Designing an antibody Fv against a Chitinophaga terrae DUF2262 protein

The target is a DUF2262 domain-containing protein from the bacterium Chitinophaga terrae, and the sequence used may represent a single domain of it.

Target sequence: MGLFNFFKKPLRINDEFFGPLRYIEIKGARGYFEGKGLFAPLGYETEYLIEAETSGPAEWQKEFYKNLQLEFDGYIEKIKPLITDELREEDPDIEIGDFKDEFTLVNITIPFSHTPVVRWNMAFTTIHEADHYVTVEFSGDEPVEAVLE

Starting Fv: VH: EVQLQESGPSLVKPSQTLSLTCSVTGDSISVKKWSWIRKFPGNKLEYMGYIKSNGKTNYHPSLKSRISITRDTSKNQYYLQLNSVTTEDTATYYCARRFYDYWGQGTSVTVSS VL: DIVLTQSPATLSVTPGDSVSLSCRASQSVVFMLHWYQQKSHESPRLLIKYAKTLESGIPSRFSGSGSGTDFTLSINSVETEDFGMYFCQQVLFSPRTFGGGTKLEIK

A model of the two together, with the target as the first chain:
Amino acid sequence: MGLFNFFKKPLRINDEFFGPLRYIEIKGARGYFEGKGLFAPLGYETEYLIEAETSGPAEWQKEFYKNLQLEFDGYIEKIKPLITDELREEDPDIEIGDFKDEFTLVNITIPFSHTPVVRWNMAFTTIHEADHYVTVEFSGDEPVEAVLE
Amino acid sequence: EVQLQESGPSLVKPSQTLSLTCSVTGDSISVKKWSWIRKFPGNKLEYMGYIKSNGKTNYHPSLKSRISITRDTSKNQYYLQLNSVTTEDTATYYCARRFYDYWGQGTSVTVSS
Amino acid sequence: DIVLTQSPATLSVTPGDSVSLSCRASQSVVFMLHWYQQKSHESPRLLIKYAKTLESGIPSRFSGSGSGTDFTLSINSVETEDFGMYFCQQVLFSPRTFGGGTKLEIK
């Protein structure tokens, strides 16, 4: 037992693109960085989890986040029908009027792998159901499921 | 008060189809999602799938080739069919409402020759 | 599939003790984790939503904490009615998965 163990601290980095990040280790598996930053299309900060090794986020993950922001309106059009179907399980008459006003993006998982079938998620709060979150799971750039559970 | 009750056989032979019924009172199965979950010996719970208000289903990928969830809204019942069962399908089967706030009491099913 | 590992497998306590039950995920589920109680011969009962939100009707001695991969269910001053199984469930990734459970039993 040495003083060496008292000085081990969680890895923190200040990435040029993602800003301050803290690494969370997972025993026996790849960890992830957690952080938050501006999500430009919505004009506020969102949290993101970046599946990565301790060397930091990869260049393609920066491009992933940039593209998600640039193409966000297109993503909204794809996810809106799935989310509407999910909300209508509680209230059949629900309509989404203005997605950006009615939903708040609270988390984005940024995947480790750069494949056409990589799985990742966005999570939202919504004015339509105060007690539950809406998550949308993607395979690549296609939404596969919206969940309110 | 919402109540769910599972019913069906307690013993099924390997390679046969397991068929269960969930009878619902106090709520309409025409709205919300209605799920099937099972608990294996050793207390492992497994989500199996659900049926939505519009009749569409979502299934656990490992079961997708042999599971079917259906309903009869006039009877306020929904059903589980699991084809080609093996002894590994021995479990207690539960039906549950969306958000898992109401569950049935469970029905034990043994798959054995 | 996301594996949820619950520990300890069994926890033996005297009524009045305070306890903590652990659930660890094989990858981050953010805060999308629920806790259930199942007493003998009963169906599961939802206790905690989204890591820390207490379900309506659940006694305040229950609480949840954690995020990402490490989650804790705490019971402050265990009562005799609290003995049974406790399960965690993640709802972020398909398929939804449950932990293997912790049995809370009388010492």

The site spans a helical stretch from Leu82 to Glu90, a strand surface including Asn107, Asn121, Thr135 and Glu137, and loops including His132, Tyr133 and the terminal Glu149. Numbering runs sequentially along each chain rather than following an antibody scheme, and binder residues are marked VH or VL. All structures and outcomes here are model predictions, unchecked by experiment. Each variant is built on and compared with the baseline, the best design so far.

The variant VL K49N/L92R ranks far lower than the starting design. In the framework, VL Lys49 only grazes target Asp131 and His132, and asparagine makes no stable contact. In CDR-L3, VL Leu92 rests against target Asn121 and Thr135, whereas arginine hydrogen-bonds to target Asn107, Thr109 and Asn121. Packing against target Glu89 and Thr135 is lost elsewhere. The new bonds may not repay that disturbance, though neither substitution is tested alone.

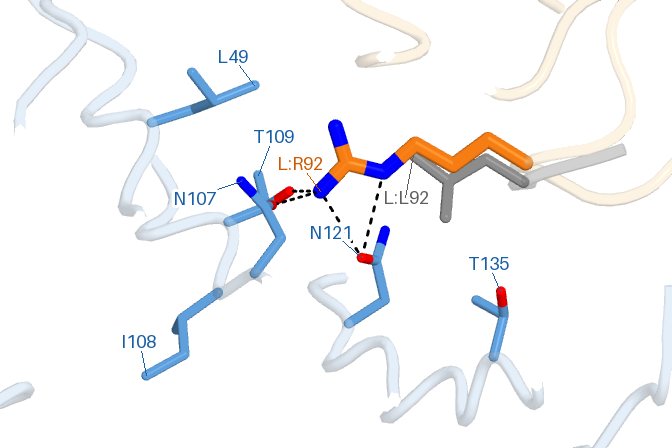
VL L92R near target Asn107, Thr109, Asn121 and Thr135, with the old side chain gray, the new one orange and target residues blue. Here and below, any dashes link polar atoms that lie close in one sampled model; the text counts only contacts that most of the models share.

VL V30T/S94T underperforms in silico. In CDR-L1, threonine preserves the packing of VL Val30 on target Leu49 and Asn107. In CDR-L3, VL Ser94 hydrogen-bonds to target Glu137 and Glu145, but threonine keeps only Glu145. The nearby VL Arg96 also loses its salt bridge to target Glu145, and VL His34 its bond to the backbone of target Glu149. Threonine's extra methyl group may fit this polar network poorly.

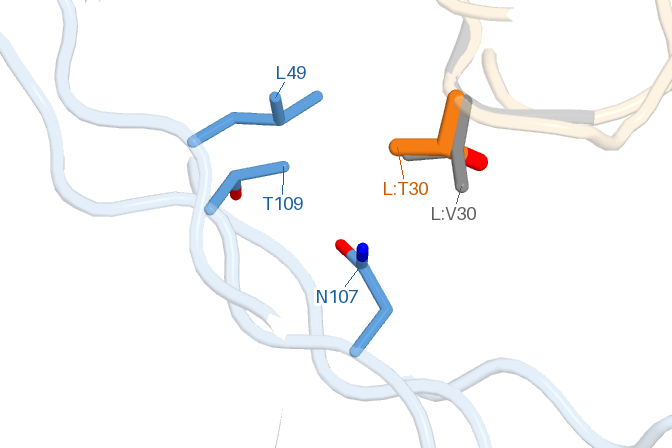
VL V30T beside target Leu49, Asn107 and Thr109.

VH R98Y, in CDR-H3, is predicted to weaken binding greatly. VH Arg98 forms salt bridges with target Glu86 and Glu90 and hydrogen-bonds to the backbone of target Glu86 and Leu148, linking the helix to the terminal segment. Tyrosine instead packs on target Val147 and bonds to Glu149. A neutral ring cannot replace the charge and multiple donors of a guanidinium group, which probably explains the cost.

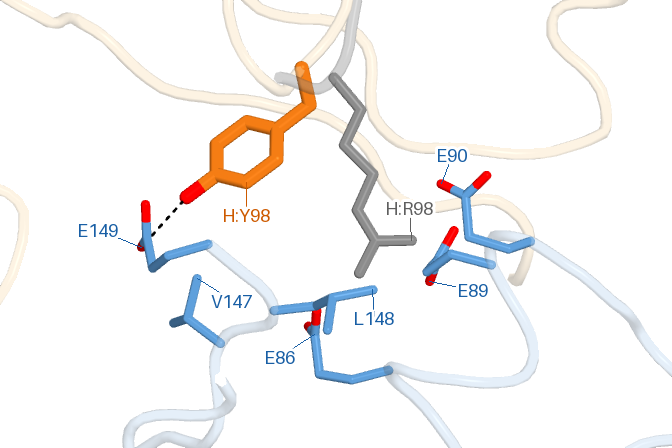
VH R98Y among target Glu86, Glu90, Val147, Leu148 and Glu149.

Combining VH S53N with VL Q27I/F31Y/S94R gives a much lower ranking. In the baseline, VH Ser53 of CDR-H2 bonds to target Glu89, and VL Ser94 to target Glu137 and Glu145. In CDR-L1, VL Gln27 brushes target Ile26 and Glu51, while VL Phe31 lies on target Val106 and Tyr133. The model cannot place this variant reliably, so its contacts and the responsible substitution remain unknown.

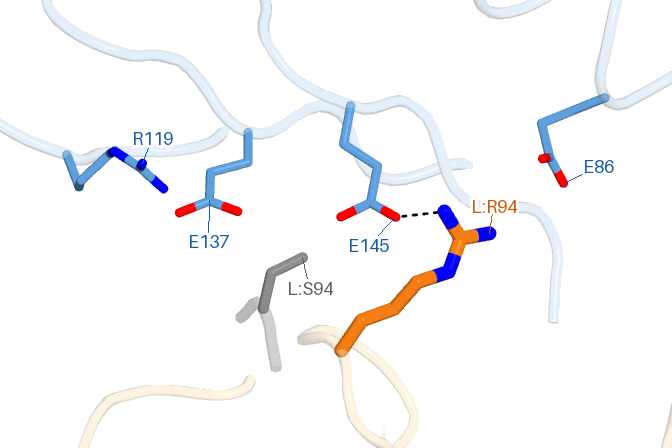
VL S94R with target Glu86, Arg119, Glu137 and Glu145.

VH F99L/Y100V with VL V91A/R96K also underperforms severely in silico. These substitutions alter both CDR3 loops around the end of the target chain. VH Phe99 originally packs on target His132, Leu148 and Glu149, and VL Arg96 pairs with target Glu145 and Glu149, while VH Tyr100 and VL Val91 make only glancing contact. No dependable binding mode emerges. Shrinking so many side chains may leave the target's terminus poorly supported.

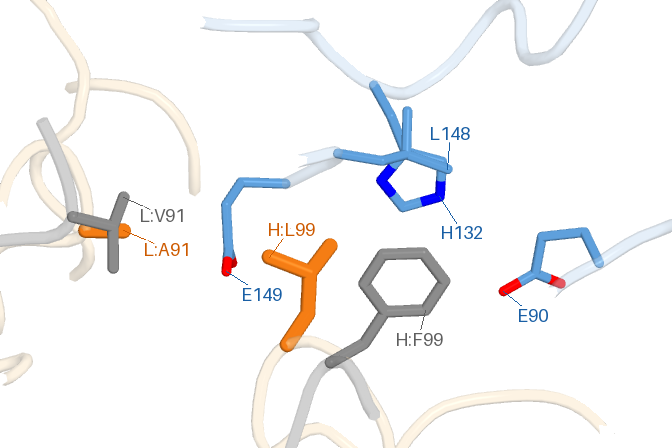
VH F99L and VL V91A near target Glu90, His132, Leu148 and Glu149.

With VH K33E, in CDR-H1, predicted binding weakens sharply. VH Lys33 forms a salt bridge with target Glu86 and lies against Glu89, whereas the glutamate variant has no trustworthy placement. Charge reversal probably turns attraction to the acidic helix into repulsion.

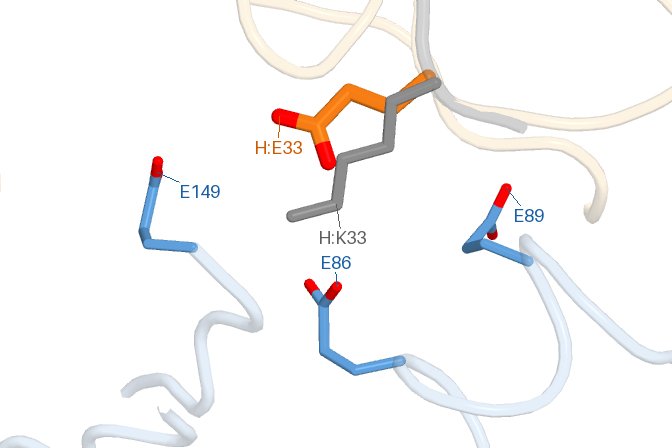
VH K33E with target Glu86, Glu89 and Glu149.

VH F99L paired with VL F31L ranks far below the baseline. This removes one aromatic ring from target His132, Leu148 and Glu149 and another from target Val106 and Tyr133, and the resulting complex is too uncertain to interpret. Leucine is hydrophobic too, but may lack the broad, flat face that one or both positions need.

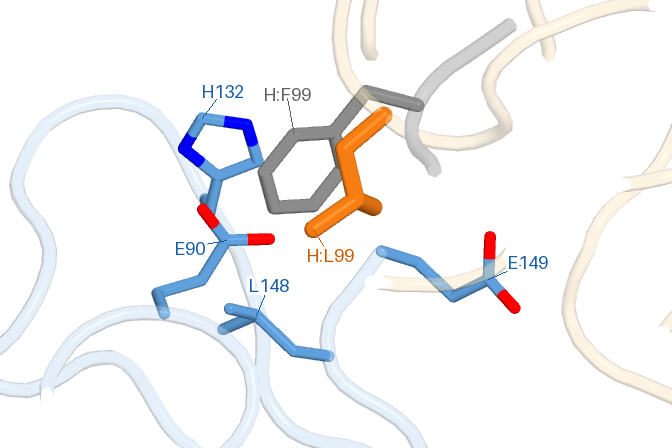
VH F99L beside target Glu90, His132, Leu148 and Glu149.

VH K52L with VL L92E is predicted to weaken binding substantially. In CDR-H2, leucine retains the packing of VH Lys52 on target Glu89. Glutamate at VL 92 gains hydrogen bonds to target Asn121 but gives up leucine's contact with Thr135. Although VH Lys33 gains a salt bridge to target Glu149, both substitutions make the Fv more negative, which plausibly disfavors an acidic partner.

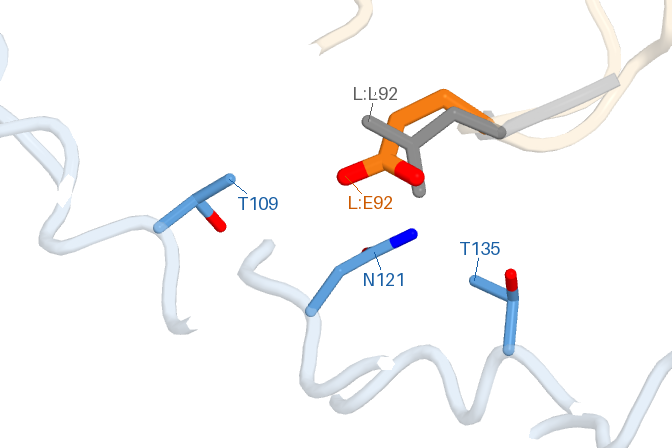
VL L92E near target Thr109, Asn121 and Thr135.

VH F99P together with VL F93G falls much lower in the ranking. Proline retains only a faint contact with target His132, and glycine in CDR-L3 loses the packing of VL Phe93 on target Asn121. The neighboring VH Arg98 gains a salt bridge to target Glu149 but loses packing and a backbone bond on the helix. Besides removing rings, these substitutions may reshape their loops.

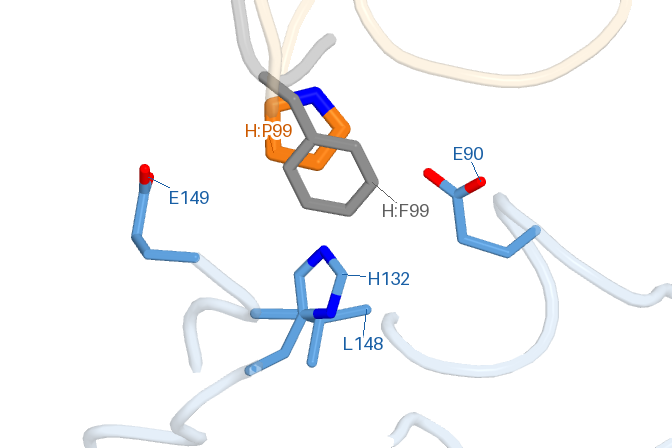
VH F99P with target Glu90, His132, Leu148 and Glu149.

VL F93L outperforms the starting design in silico. Where phenylalanine lies against target Asn121, leucine lies against Glu137. Meanwhile VL Val30 loses contact with target Leu49, and VL Ser94 loses its backbone bond to target Glu137. The contacts do not readily explain the gain, but a ring is evidently dispensable here. This variant becomes the baseline.

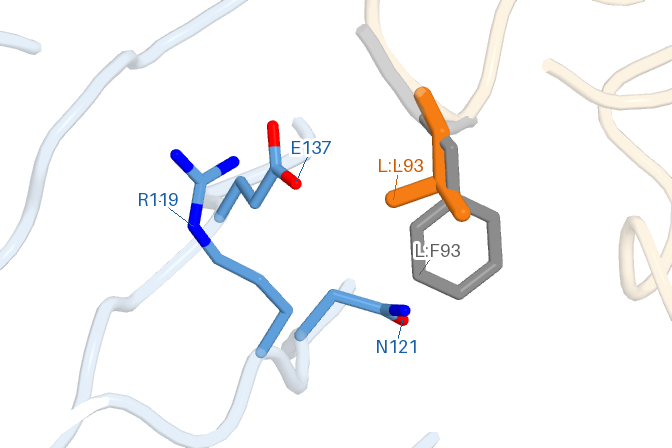
VL F93L among target Arg119, Asn121 and Glu137.

VL S94D ranks far lower than this baseline. The serine hydroxyl hydrogen-bonds to target Glu145, while aspartate puts a negative charge close to that same carboxylate. Backbone bonds from VH Arg98 to target Glu86 and from VL His34 to target Glu149 also disappear, suggesting that local repulsion unsettles the wider interface.

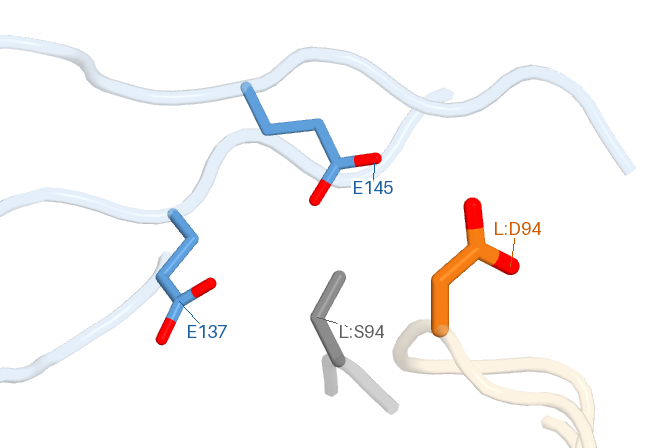
VL S94D beside target Glu137 and Glu145.

VH W34V with VL K52S is predicted to strengthen binding. Neither position, in CDR-H1 and CDR-L2 respectively, contacts the target steadily before or after. However, VH Lys33 gains a salt bridge to target Glu149 and a backbone bond to Glu89, and VH Tyr50 bonds to target Glu145, while VH Lys32 loses contacts with the helix. The effect is probably indirect, perhaps an adjustment of CDR-H1. Both substitutions are carried forward.

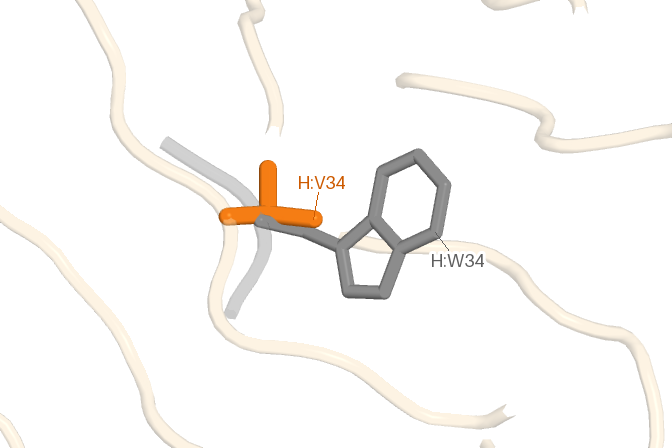
VH W34V, with no target residue close enough to be drawn.

VH F99Y combined with VL S28I/V91L/L92V ranks higher than the baseline. Tyrosine keeps the ring on target His132, Leu148 and Glu149, gives up contact with Glu90, and adds a hydrogen bond to Glu129. In CDR-L1, VL Ser28 touches only target Tyr32, whereas isoleucine also reaches Leu49 and Thr109. VL Leu91 remains marginal, and VL Val92 preserves packing on target Asn121 and Thr135. Elsewhere, VL Ser94 regains its bonds to target Glu137, and VL Phe31 leaves target Val106. The added hydroxyl and nonpolar surface are plausible contributors, but credit cannot be divided. The whole set enters the baseline.

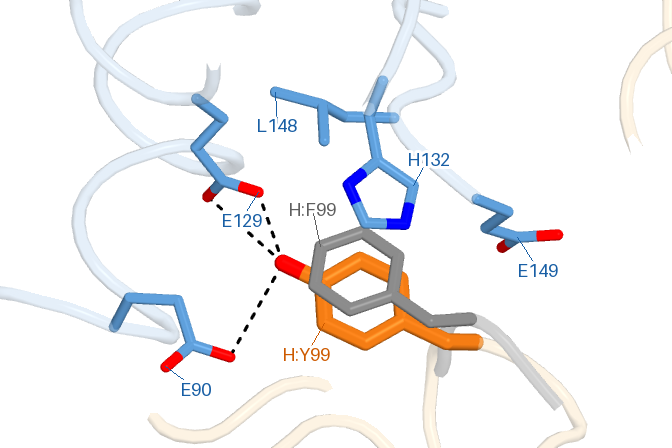
VH F99Y among target Glu90, Glu129, His132, Leu148 and Glu149.

VL K49R leaves predicted binding essentially unchanged. Lysine skims target Asp131 and His132, while arginine hydrogen-bonds to the backbone of Asp131. This bond may offer little over one to water, and the baseline keeps its lysine.

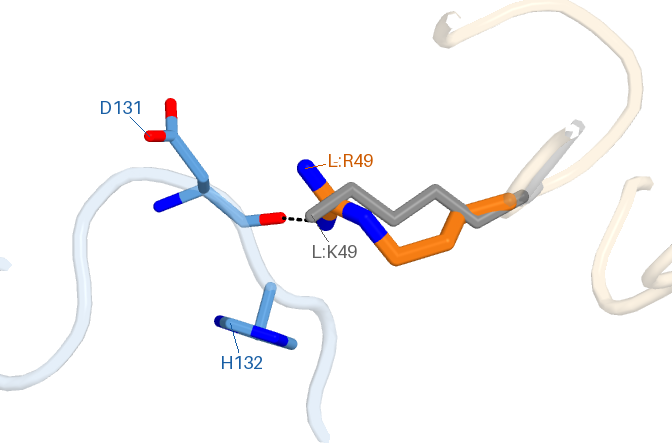
VL K49R near target Asp131 and His132.

The best design therefore carries VH W34V/F99Y and VL S28I/K52S/V91L/L92V/F93L. It ranks far higher than the start, and its interface is modelled with confidence.

Final Fv: VH: EVQLQESGPSLVKPSQTLSLTCSVTGDSISVKKVSWIRKFPGNKLEYMGYIKSNGKTNYHPSLKSRISITRDTSKNQYYLQLNSVTTEDTATYYCARRYYDYWGQGTSVTVSS VL: DIVLTQSPATLSVTPGDSVSLSCRASQIVVFMLHWYQQKSHESPRLLIKYASTLESGIPSRFSGSGSGTDFTLSINSVETEDFGMYFCQQLVLSPRTFGGGTKLEIK

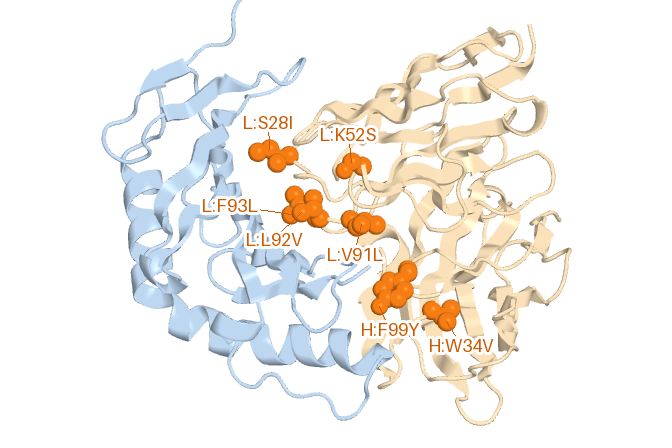
The whole final complex, with the target pale blue, the binder pale orange and side chains that differ from the start as orange spheres.

For this target, the predictions favor positive charges facing its glutamates. VH Lys33 and Arg98, each supported by a single substitution, engage target Glu86 and Glu90 between them, while VL Arg96 pairs with target Glu145 and Glu149. A small hydroxyl suits VL 94, beside target Glu137 and Glu145.

Around target His132 and Tyr133, the favored designs keep aromatic rings at VH 99, VL 31 and VL 50, with tyrosine at VH 99 also reaching target Glu129. Along the strands they use aliphatic side chains: isoleucine at VL 28, valine at VL 92 and leucine at VL 93, of which only the last is tested alone.

The predictions argue against acidic residues at VH 33 or VL 94 and against giving up VH Arg98. Less certainly, they disfavor either charge at VL 92 and removing the ring at VH 99. Extra hydrogen bonds alone are no assurance of stronger predicted binding.